Tuning a nanobody against a Bacteroidota cytochrome c domain protein

The target is a Planctomycete-type cytochrome c domain-containing protein from a Bacteroidota bacterium, possibly just one domain of it: MKIKITFTLFLTVAVLITRCKKESVDSIQCDTTGWIPDSIRYSNTVAPILSQHCTGCHNSTIMQGNVNLSGYDNAKKYADNDLLLGTMAHLKHYKKMPNDGTKVSHDKICKVKFWIDNGALNN

The starting binder is a 121-residue nanobody: QVQLVESGGGLVQAGGSLRLSCAASGFTSDRYVVWWYRQAPGKEREWVAAITWRTGLTWYADSVKGRFTISRDNAKNTVYLQMNSLKPEDTAVYYCNVRFSTPSGEDYDYWGQGTQVTVSA

Computed backbone of the complex, before any changes:
Amino acid sequence: MKIKITFTLFLTVAVLITRCKKESVDSIQCDTTGWIPDSIRYSNTVAPILSQHCTGCHNSTIMQGNVNLSGYDNAKKYADNDLLLGTMAHLKHYKKMPNDGTKVSHDKICKVKFWIDNGALNN
Amino acid sequence: QVQLVESGGGLVQAGGSLRLSCAASGFTSDRYVVWWYRQAPGKEREWVAAITWRTGLTWYADSVKGRFTISRDNAKNTVYLQMNSLKPEDTAVYYCNVRFSTPSGEDYDYWGQGTQVTVSA
Repeated sequence: MKIKITFTLFLTVAVLITRCKKESVDSIQCDTTGWIPDSIRYSNTVAPILSQHCTGCHNSTIMQGNVNLSGYDNAKKYADNDLLLGTMAHLKHYKKMPNDGTKVSHDKICKVKFWIDNGALNN
Repeated sequence: QVQLVESGGGLVQAGGSLRLSCAASGFTSDRYVVWWYRQAPGKEREWVAAITWRTGLTWYADSVKGRFTISRDNAKNTVYLQMNSLKPEDTAVYYCNVRFSTPSGEDYDYWGQGTQVTVSA
């Protein structure tokens, strides 16, 4: 009886631990047909997307959730740790952004993903 | 230290084929795109093909679509450019290029030495 209870507890804990794993940003599927990849840059694509959808609450003044996304250095920080993509794409076990139940368009998410996969350049 | 070494260039007759290799070393991240560029004498360097290292997505310039194929072998840290149905206008020095940013946000732009492709009529 005691041994059976201990085994069940260990199995339950193992399952709970694995359920906390964040979904990989590599799971994001993108249709890149017709893209000119050298034209997708931080300055002309990513910064405008962040300005339109993110920096209203995540700027140097408001810093909602202690997050600032204004400027390249700040955006790169959250690009490198996958918080930017994970929250934008509503990946499993990431906080969903924007907070209002809407989602940035998949095309914009895919362009941000490409910028990150291309090295998150200050370009 | 990042290094890129191109190989596989040479002299080939029109309609022939060549396979270029770009051997990469010294990267600390898999978040980069490998670009093939080419430059003919007296012309600007132009983009030819690209592949994302992490996900294997590919793109081609219109001038080479259907003739060139870019691929990667992750185990060998190598990117290939298979060039078929070669034309004299494909004559150029071919370069591989990688760009990435360090965790501190410094951008680097790495180029190989180039490999000459000459397509005779």

The site combines acidic target residues (Asp26, Asp38, Asp82, Asp117) with nonpolar ones (Pro37, Phe114, Leu121), along with Tyr72 and Lys76. The nanobody reaches it mainly through its binding loops, CDR1, CDR2 and CDR3. Numbering is sequential along each chain, not by an antibody scheme.

All structures and binding outcomes here are computed, not measured. Each mutant is made from, and compared with, the best design so far, called the parent.

Problem: In the binder's CDR3, Ser104 has no steady contact, while Asp107 rests against target Leu121 and Asn122 and hydrogen-bonds to the latter's backbone. Tighter or looser binding after S104A/D107N?

Solution: Tighter, the prediction says, and this mutant becomes the parent. Ala104 stays unengaged and Asn107 keeps the old contacts, but binder Ser101 gains hydrogen bonds to target Lys76 and the backbone of Gly119 and Ala120. Shedding a negative charge near the target's C-terminus may help, though the two changes are not separated.

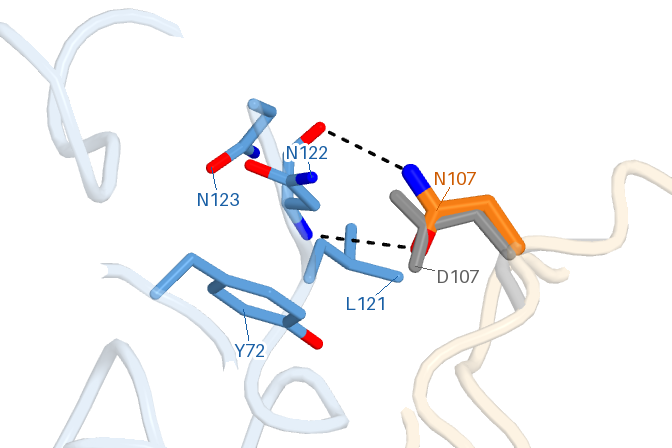
D107N near target Tyr72, Leu121 and Asn122, with the old side chain gray, the new one orange and target residues blue. Throughout, dashed lines are the polar contacts of just the one model drawn; the text follows the consensus of the predictions, so the two can differ.

Problem: Leu57 in CDR2 only grazes target Thr32. Ser101 in CDR3 hydrogen-bonds to target Tyr72, Lys76, Gly119 and Ala120 and touches Leu121. Does L57F/S101M weaken or strengthen the association?

Solution: It is predicted to weaken it, so the parent stays. Phe57 reaches target Cys30 and Lys113, and Met101 lies against Tyr72 and Leu121. Serine's hydrogen bonds vanish, as does one from binder Thr102 to target Lys76. Methionine may be too long here, though Phe57 could share the blame.

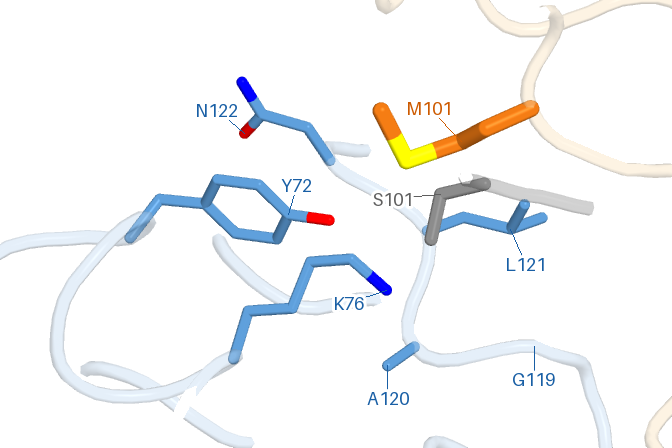
S101M among target Tyr72, Lys76, Gly119, Ala120 and Leu121.

Problem: Thr55 in CDR2 brushes target Asp26, Lys113 and Asp117. With T55F, does the binder become less sticky?

Solution: Yes, it is modelled as less sticky, and the change is dropped. Phe55 presses against both aspartates, while binder Arg31 loses its backbone hydrogen bond to target Gly119. A nonpolar ring is probably a poor neighbor for carboxylates, which prefer water or polar partners.

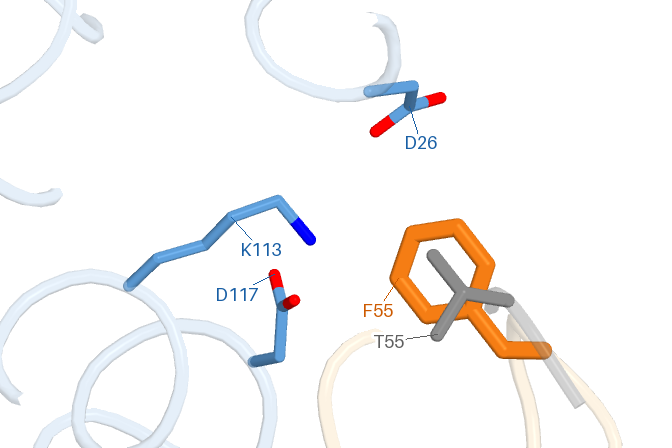
T55F beside target Asp26, Lys113 and Asp117.

Problem: In CDR3, Pro103 skims target Lys76 and Asp80, and Asn107 contacts Leu121 and Asn122. Will the target be bound less tightly after P103F/N107D?

Solution: Yes, less tightly by prediction, and the parent stands. Phe103 adds no real contact and Asp107 keeps asparagine's, but binder Ser101 loses its bonds to target Gly119 and Ala120. Those bonds arrived with Asn107, hinting that a neutral residue suits this spot. Losing proline's stiffness could also hurt.

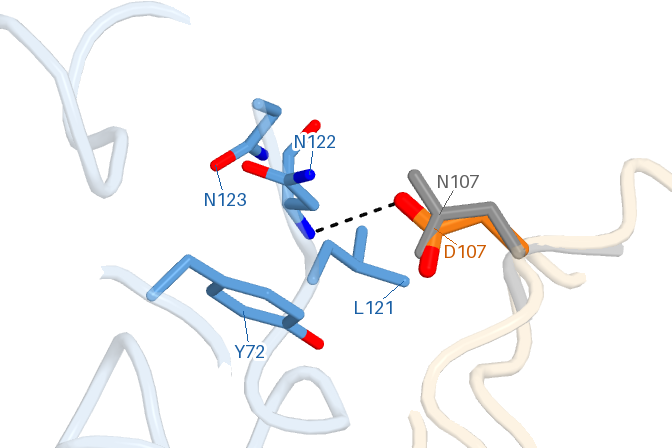
N107D near target Tyr72, Leu121 and Asn122.

Problem: Thr52 in CDR2 sits against target Phe114. Tighter or looser binding after T52S?

Solution: Tighter, as computed, making this the new parent. Ser52 leaves Phe114 and only brushes target Asp117, and binder Trp59 loses contact with target Trp35. The contacts do not explain the gain, though threonine's branching methyl group may have been an awkward fit.

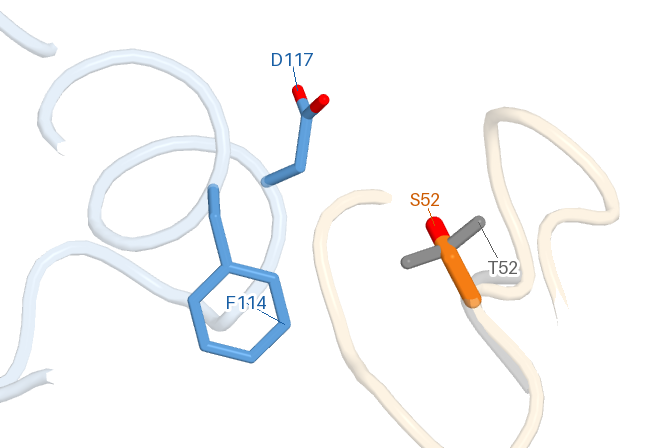
T52S beside target Phe114 and Asp117.

Problem: Val33 in CDR1 rests on target Phe114 and Asn118, and Ser52 in CDR2 grazes Asp117. Does V33L/S52T weaken or strengthen the association?

Solution: The model has it weakening, so neither change is kept. Leu33 also reaches target Asp117, which Thr52 still only grazes. Binder Arg31 loses its hold on target Asp117 and Gly119, while binder Ser101 trades contact with Leu121 for a backbone bond to Gly119. Restoring threonine undoes a favorable change, so leucine's own effect is uncertain.

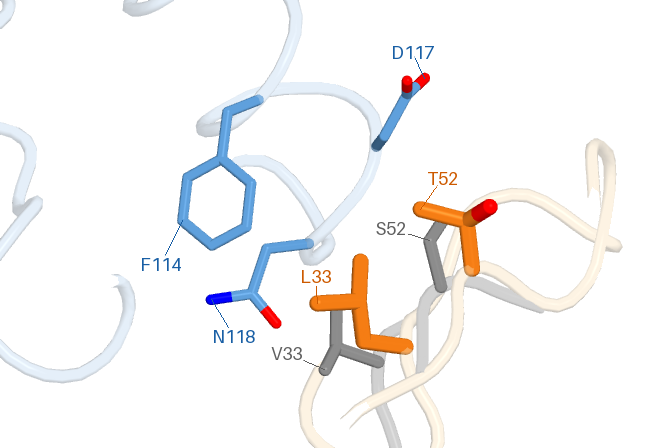
V33L/S52T against target Phe114, Asp117 and Asn118.

Problem: Tyr32 in CDR1 makes a backbone-to-backbone hydrogen bond with target Asp117. With Y32Q, does the binder become less sticky?

Solution: Yes, it is predicted to be less sticky, and the tyrosine stays. Gln32 keeps the bond, and binder Arg31 even gains one to the backbone of target Asp80. The contacts leave the loss unexplained; perhaps the ring supports the loop's shape.

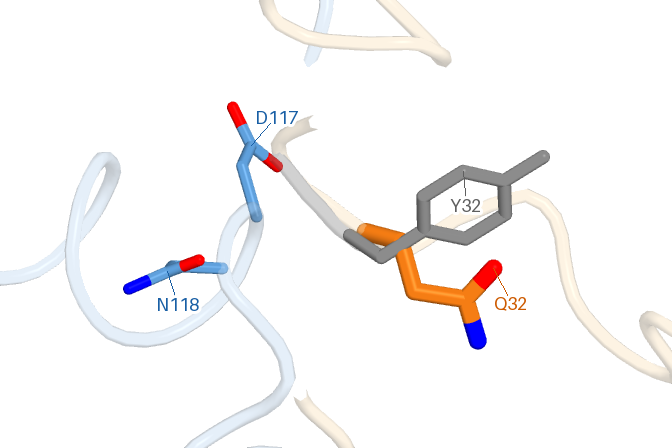
Y32Q near target Asp117 and Asn118.

Problem: Arg31 in CDR1 forms a salt bridge with target Asp82 and contacts Ile116, Asp117 and Gly119. Trp59 in CDR2 covers target Thr32, Pro37 and Phe114, hydrogen-bonding to Thr32. Will the target be bound less tightly after R31Q/W59L?

Solution: Yes, far less tightly in the prediction, so the parent stays. Gln31 has no steady contact, Leu59 retains only Phe114, and binder Arg54 loses its salt bridge to target Asp26. Losing a positive charge and a broad ring together probably loosens two anchors, in unknown proportions.

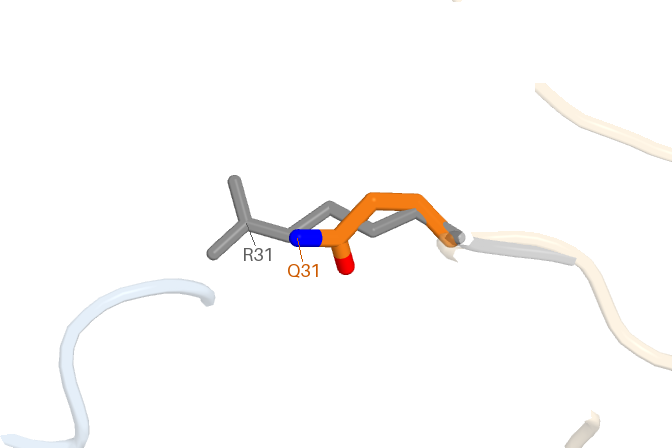
R31Q, with the old binder laid onto the new pose and no target residue close enough to draw.

Problem: In CDR3, Arg99 forms a salt bridge with target Asp38, Ser101 hydrogen-bonds to Tyr72 and Lys76, and both touch Leu121. Tighter or looser binding after R99K/S101A?

Solution: Predicted binding is tighter, and this becomes the parent. Lys99 keeps Leu121 but loses the salt bridge. Ala101 nestles against target Lys76 and Leu121, bonding to Lys76 through its backbone. Binder Asn107 gains a hydrogen bond to target Tyr72 and binder Val33 reaches Pro37, although Arg31 loses its bond to Gly119. A small side chain at 101 may let the loop settle, which would also fit methionine's poor showing.

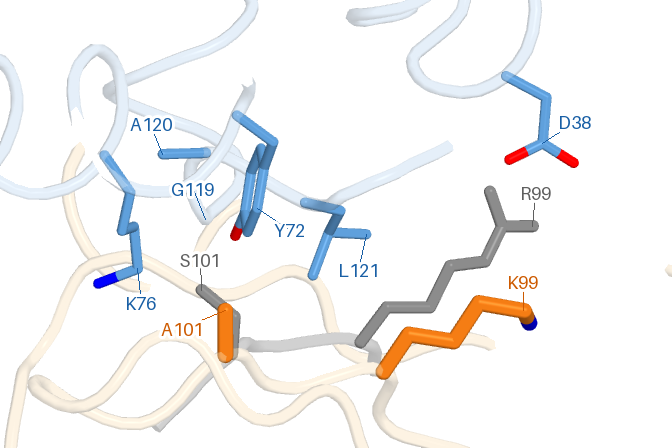
R99K/S101A with target Asp38, Tyr72, Lys76 and Leu121.

Problem: Trp59 in CDR2 now covers target Ile36, Pro37 and Phe114 and hydrogen-bonds to the backbone of target Trp35. Gly105 in CDR3 skims target Tyr72, Asp73 and Lys76. Does W59F/G105N weaken or strengthen the association?

Solution: It weakens the predicted association greatly, and both changes are discarded. Phe59 still lies on the patch but lacks tryptophan's hydrogen-bonding ring NH. Asn105 bonds to target Asp73 and Lys76, while CDR1 contacts shift and binder Arg54 loses a salt bridge to target Asp117. Either tryptophan's ring or glycine's flexibility could be what is missed.

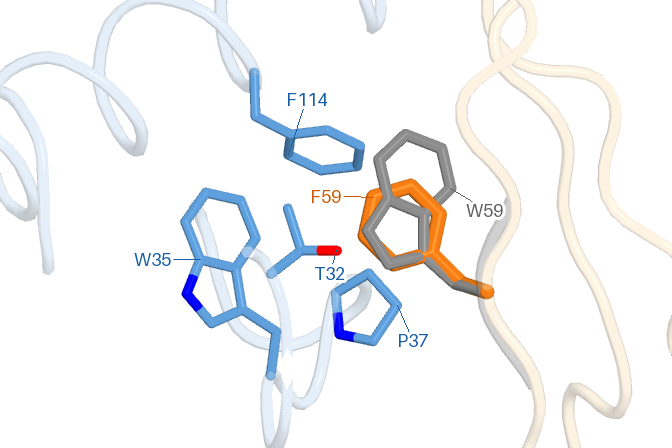
W59F by target Thr32, Trp35, Pro37 and Phe114, with the old binder laid onto the new pose.

Problem: Ser52 in CDR2 lightly touches target Asp117 and Asn118, and Lys99 in CDR3 rests on Leu121. With S52N/K99R, does the binder become less sticky?

Solution: No, it is modelled as about equally sticky, so the parent remains. Asn52 hydrogen-bonds to target Asn118 and the Asp117 backbone, and Arg99 regains Asp38. However, binder Arg54 loses its bridge to target Asp117, and binder Asn107 its bond to Tyr72. Gains and losses appear to cancel.

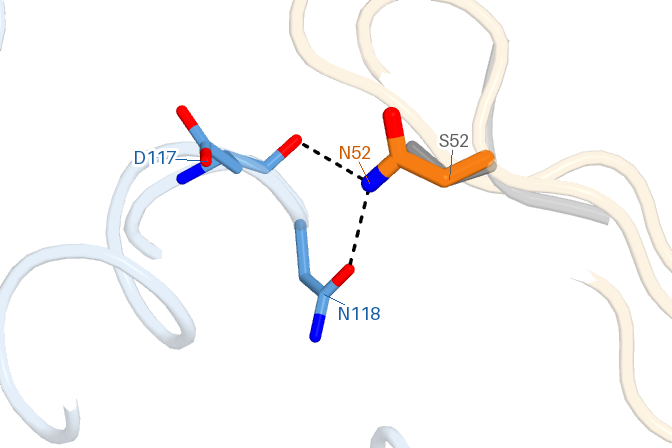
S52N beside target Asp117 and Asn118.

Problem: Arg31 in CDR1 pairs with target Asp82, hydrogen-bonds to the Ala79 backbone and lies along Ile116 and Asp117. Thr55 in CDR2 now rests on Asp117 too. Will the target be bound less tightly after R31Q/T55L?

Solution: Yes, the computed binding is much weaker, and the mutant is set aside. Both new residues touch target Asp117 and Gln31 bonds to the Gly119 backbone, but the salt bridge is gone. Binder Ala101 and Thr102 also release target Lys76. A second large drop with R31Q points toward the arginine, though leucine beside an aspartate may contribute.

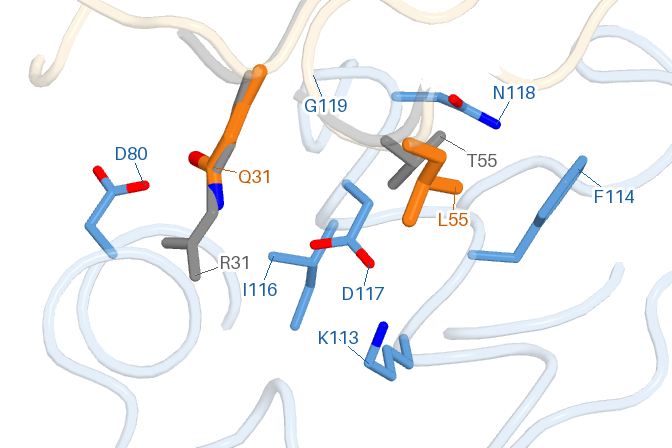
R31Q/T55L near target Asp80, Ile116, Asp117 and Gly119.

Problem: Tyr32 in CDR1 now just brushes target Asp117, Asn118 and Gly119. Asn107 in CDR3 hydrogen-bonds to target Tyr72 and the Asn122 backbone. Tighter or looser binding after Y32L/N107Y?

Solution: Looser, by prediction, and the parent is unchanged. Leu32 makes a backbone bond with target Asp117. Tyr107 leans on Leu121 but loses both of asparagine's bonds, and binder Ala101 leaves target Lys76. A compact amide seems to suit 107 better, although replacing Tyr32 was costly before.

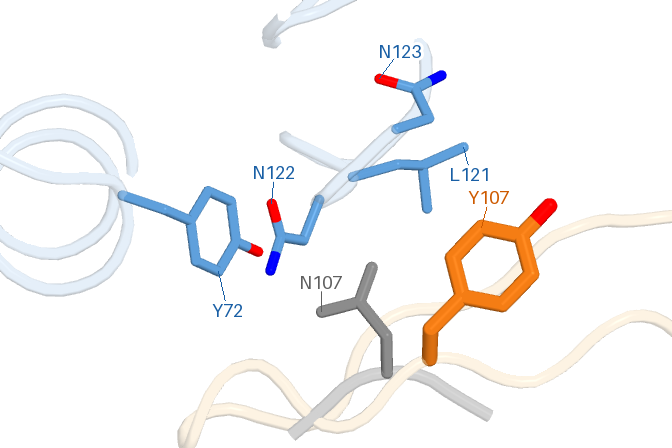
N107Y near target Tyr72, Leu121 and Asn122.

Problem: In CDR2, Ser52 sits at the edge of target Asp117 and Asn118, while Trp59 spans target Trp35, Ile36, Pro37 and Phe114. Does S52D/W59M weaken or strengthen the association?

Solution: It is predicted to weaken it sharply, so the parent stays. The binder cannot be placed reliably, leaving no new contacts to read. Plausibly Asp52 repels target Asp117, while flexible methionine is a poor substitute for a flat ring.

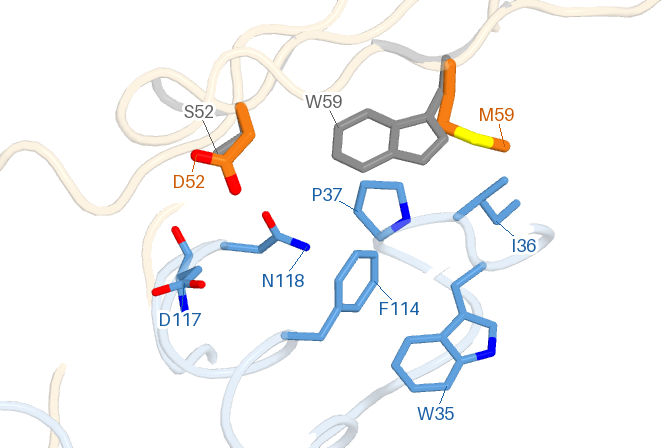
S52D/W59M laid onto the parent's pose, near target Trp35, Pro37, Phe114 and Asp117.

Problem: Ser52 in CDR2 has only glancing contact with target Asp117 and Asn118. With S52N alone, does the binder become less sticky?

Solution: No, predicted stickiness is about equal, and serine stays. Asn52 again bonds to both residues, and binder Arg54 again loses its bridge to target Asp117, apparently an even trade. Since adding K99R gave the same outcome, the earlier gain from R99K/S101A probably owes more to alanine.

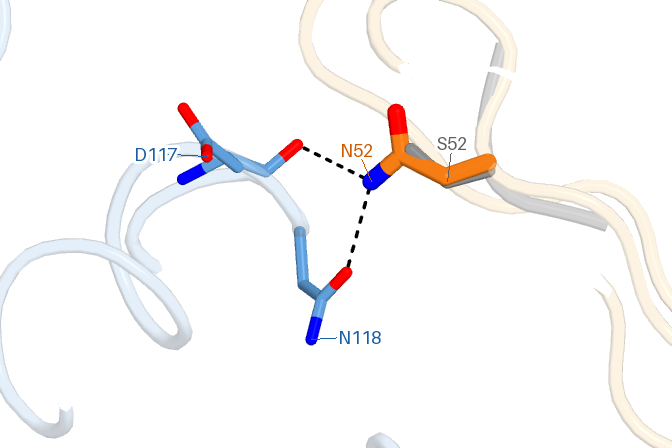
S52N on its own, next to target Asp117 and Asn118.

The best design carries T52S/R99K/S101A/S104A/D107N. Its modelled interface is confident, and it is predicted to bind far better than the start.

Its sequence is: QVQLVESGGGLVQAGGSLRLSCAASGFTSDRYVVWWYRQAPGKEREWVAAISWRTGLTWYADSVKGRFTISRDNAKNTVYLQMNSLKPEDTAVYYCNVKFATPAGENYDYWGQGTQVTVSA

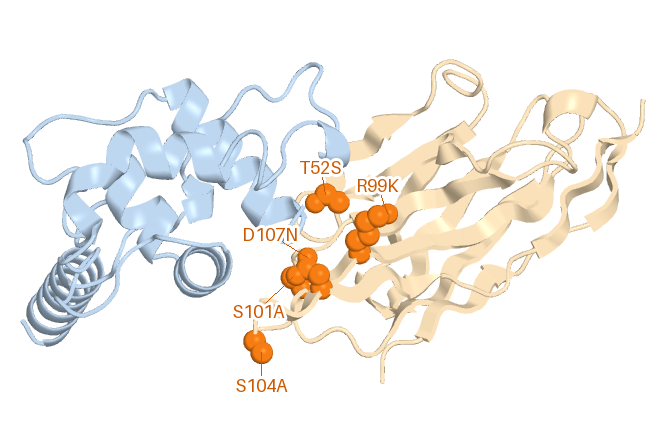
The final complex, with the target pale blue, the binder pale orange and side chains that differ from the start as orange spheres.

What does this target want? The predictions favor positive charge facing its acidic residues, with binder Arg31 on target Asp82 and binder Arg54 between Asp26 and Asp117. They also favor binder Trp59 over the target's Ile36, Pro37 and Phe114 patch, supported by binder Val33 and Trp35 at Pro37. Every large loss involves replacing Arg31 or Trp59, though always alongside another change.

In CDR3, the predictions favor small Ala101 against target Lys76 and Leu121, backbone bonds from binder 101 and 102 to Lys76, and a neutral amide at 107 for target Tyr72 and Asn122. Lysine or arginine appears to serve at binder 99, and serine or asparagine at 52. They argue for keeping binder Tyr32 and avoiding nonpolar bulk at 55, and, less certainly, against a long side chain at 101 or negative charge at 52 or 107. Extra contacts alone are no guarantee of better predicted binding.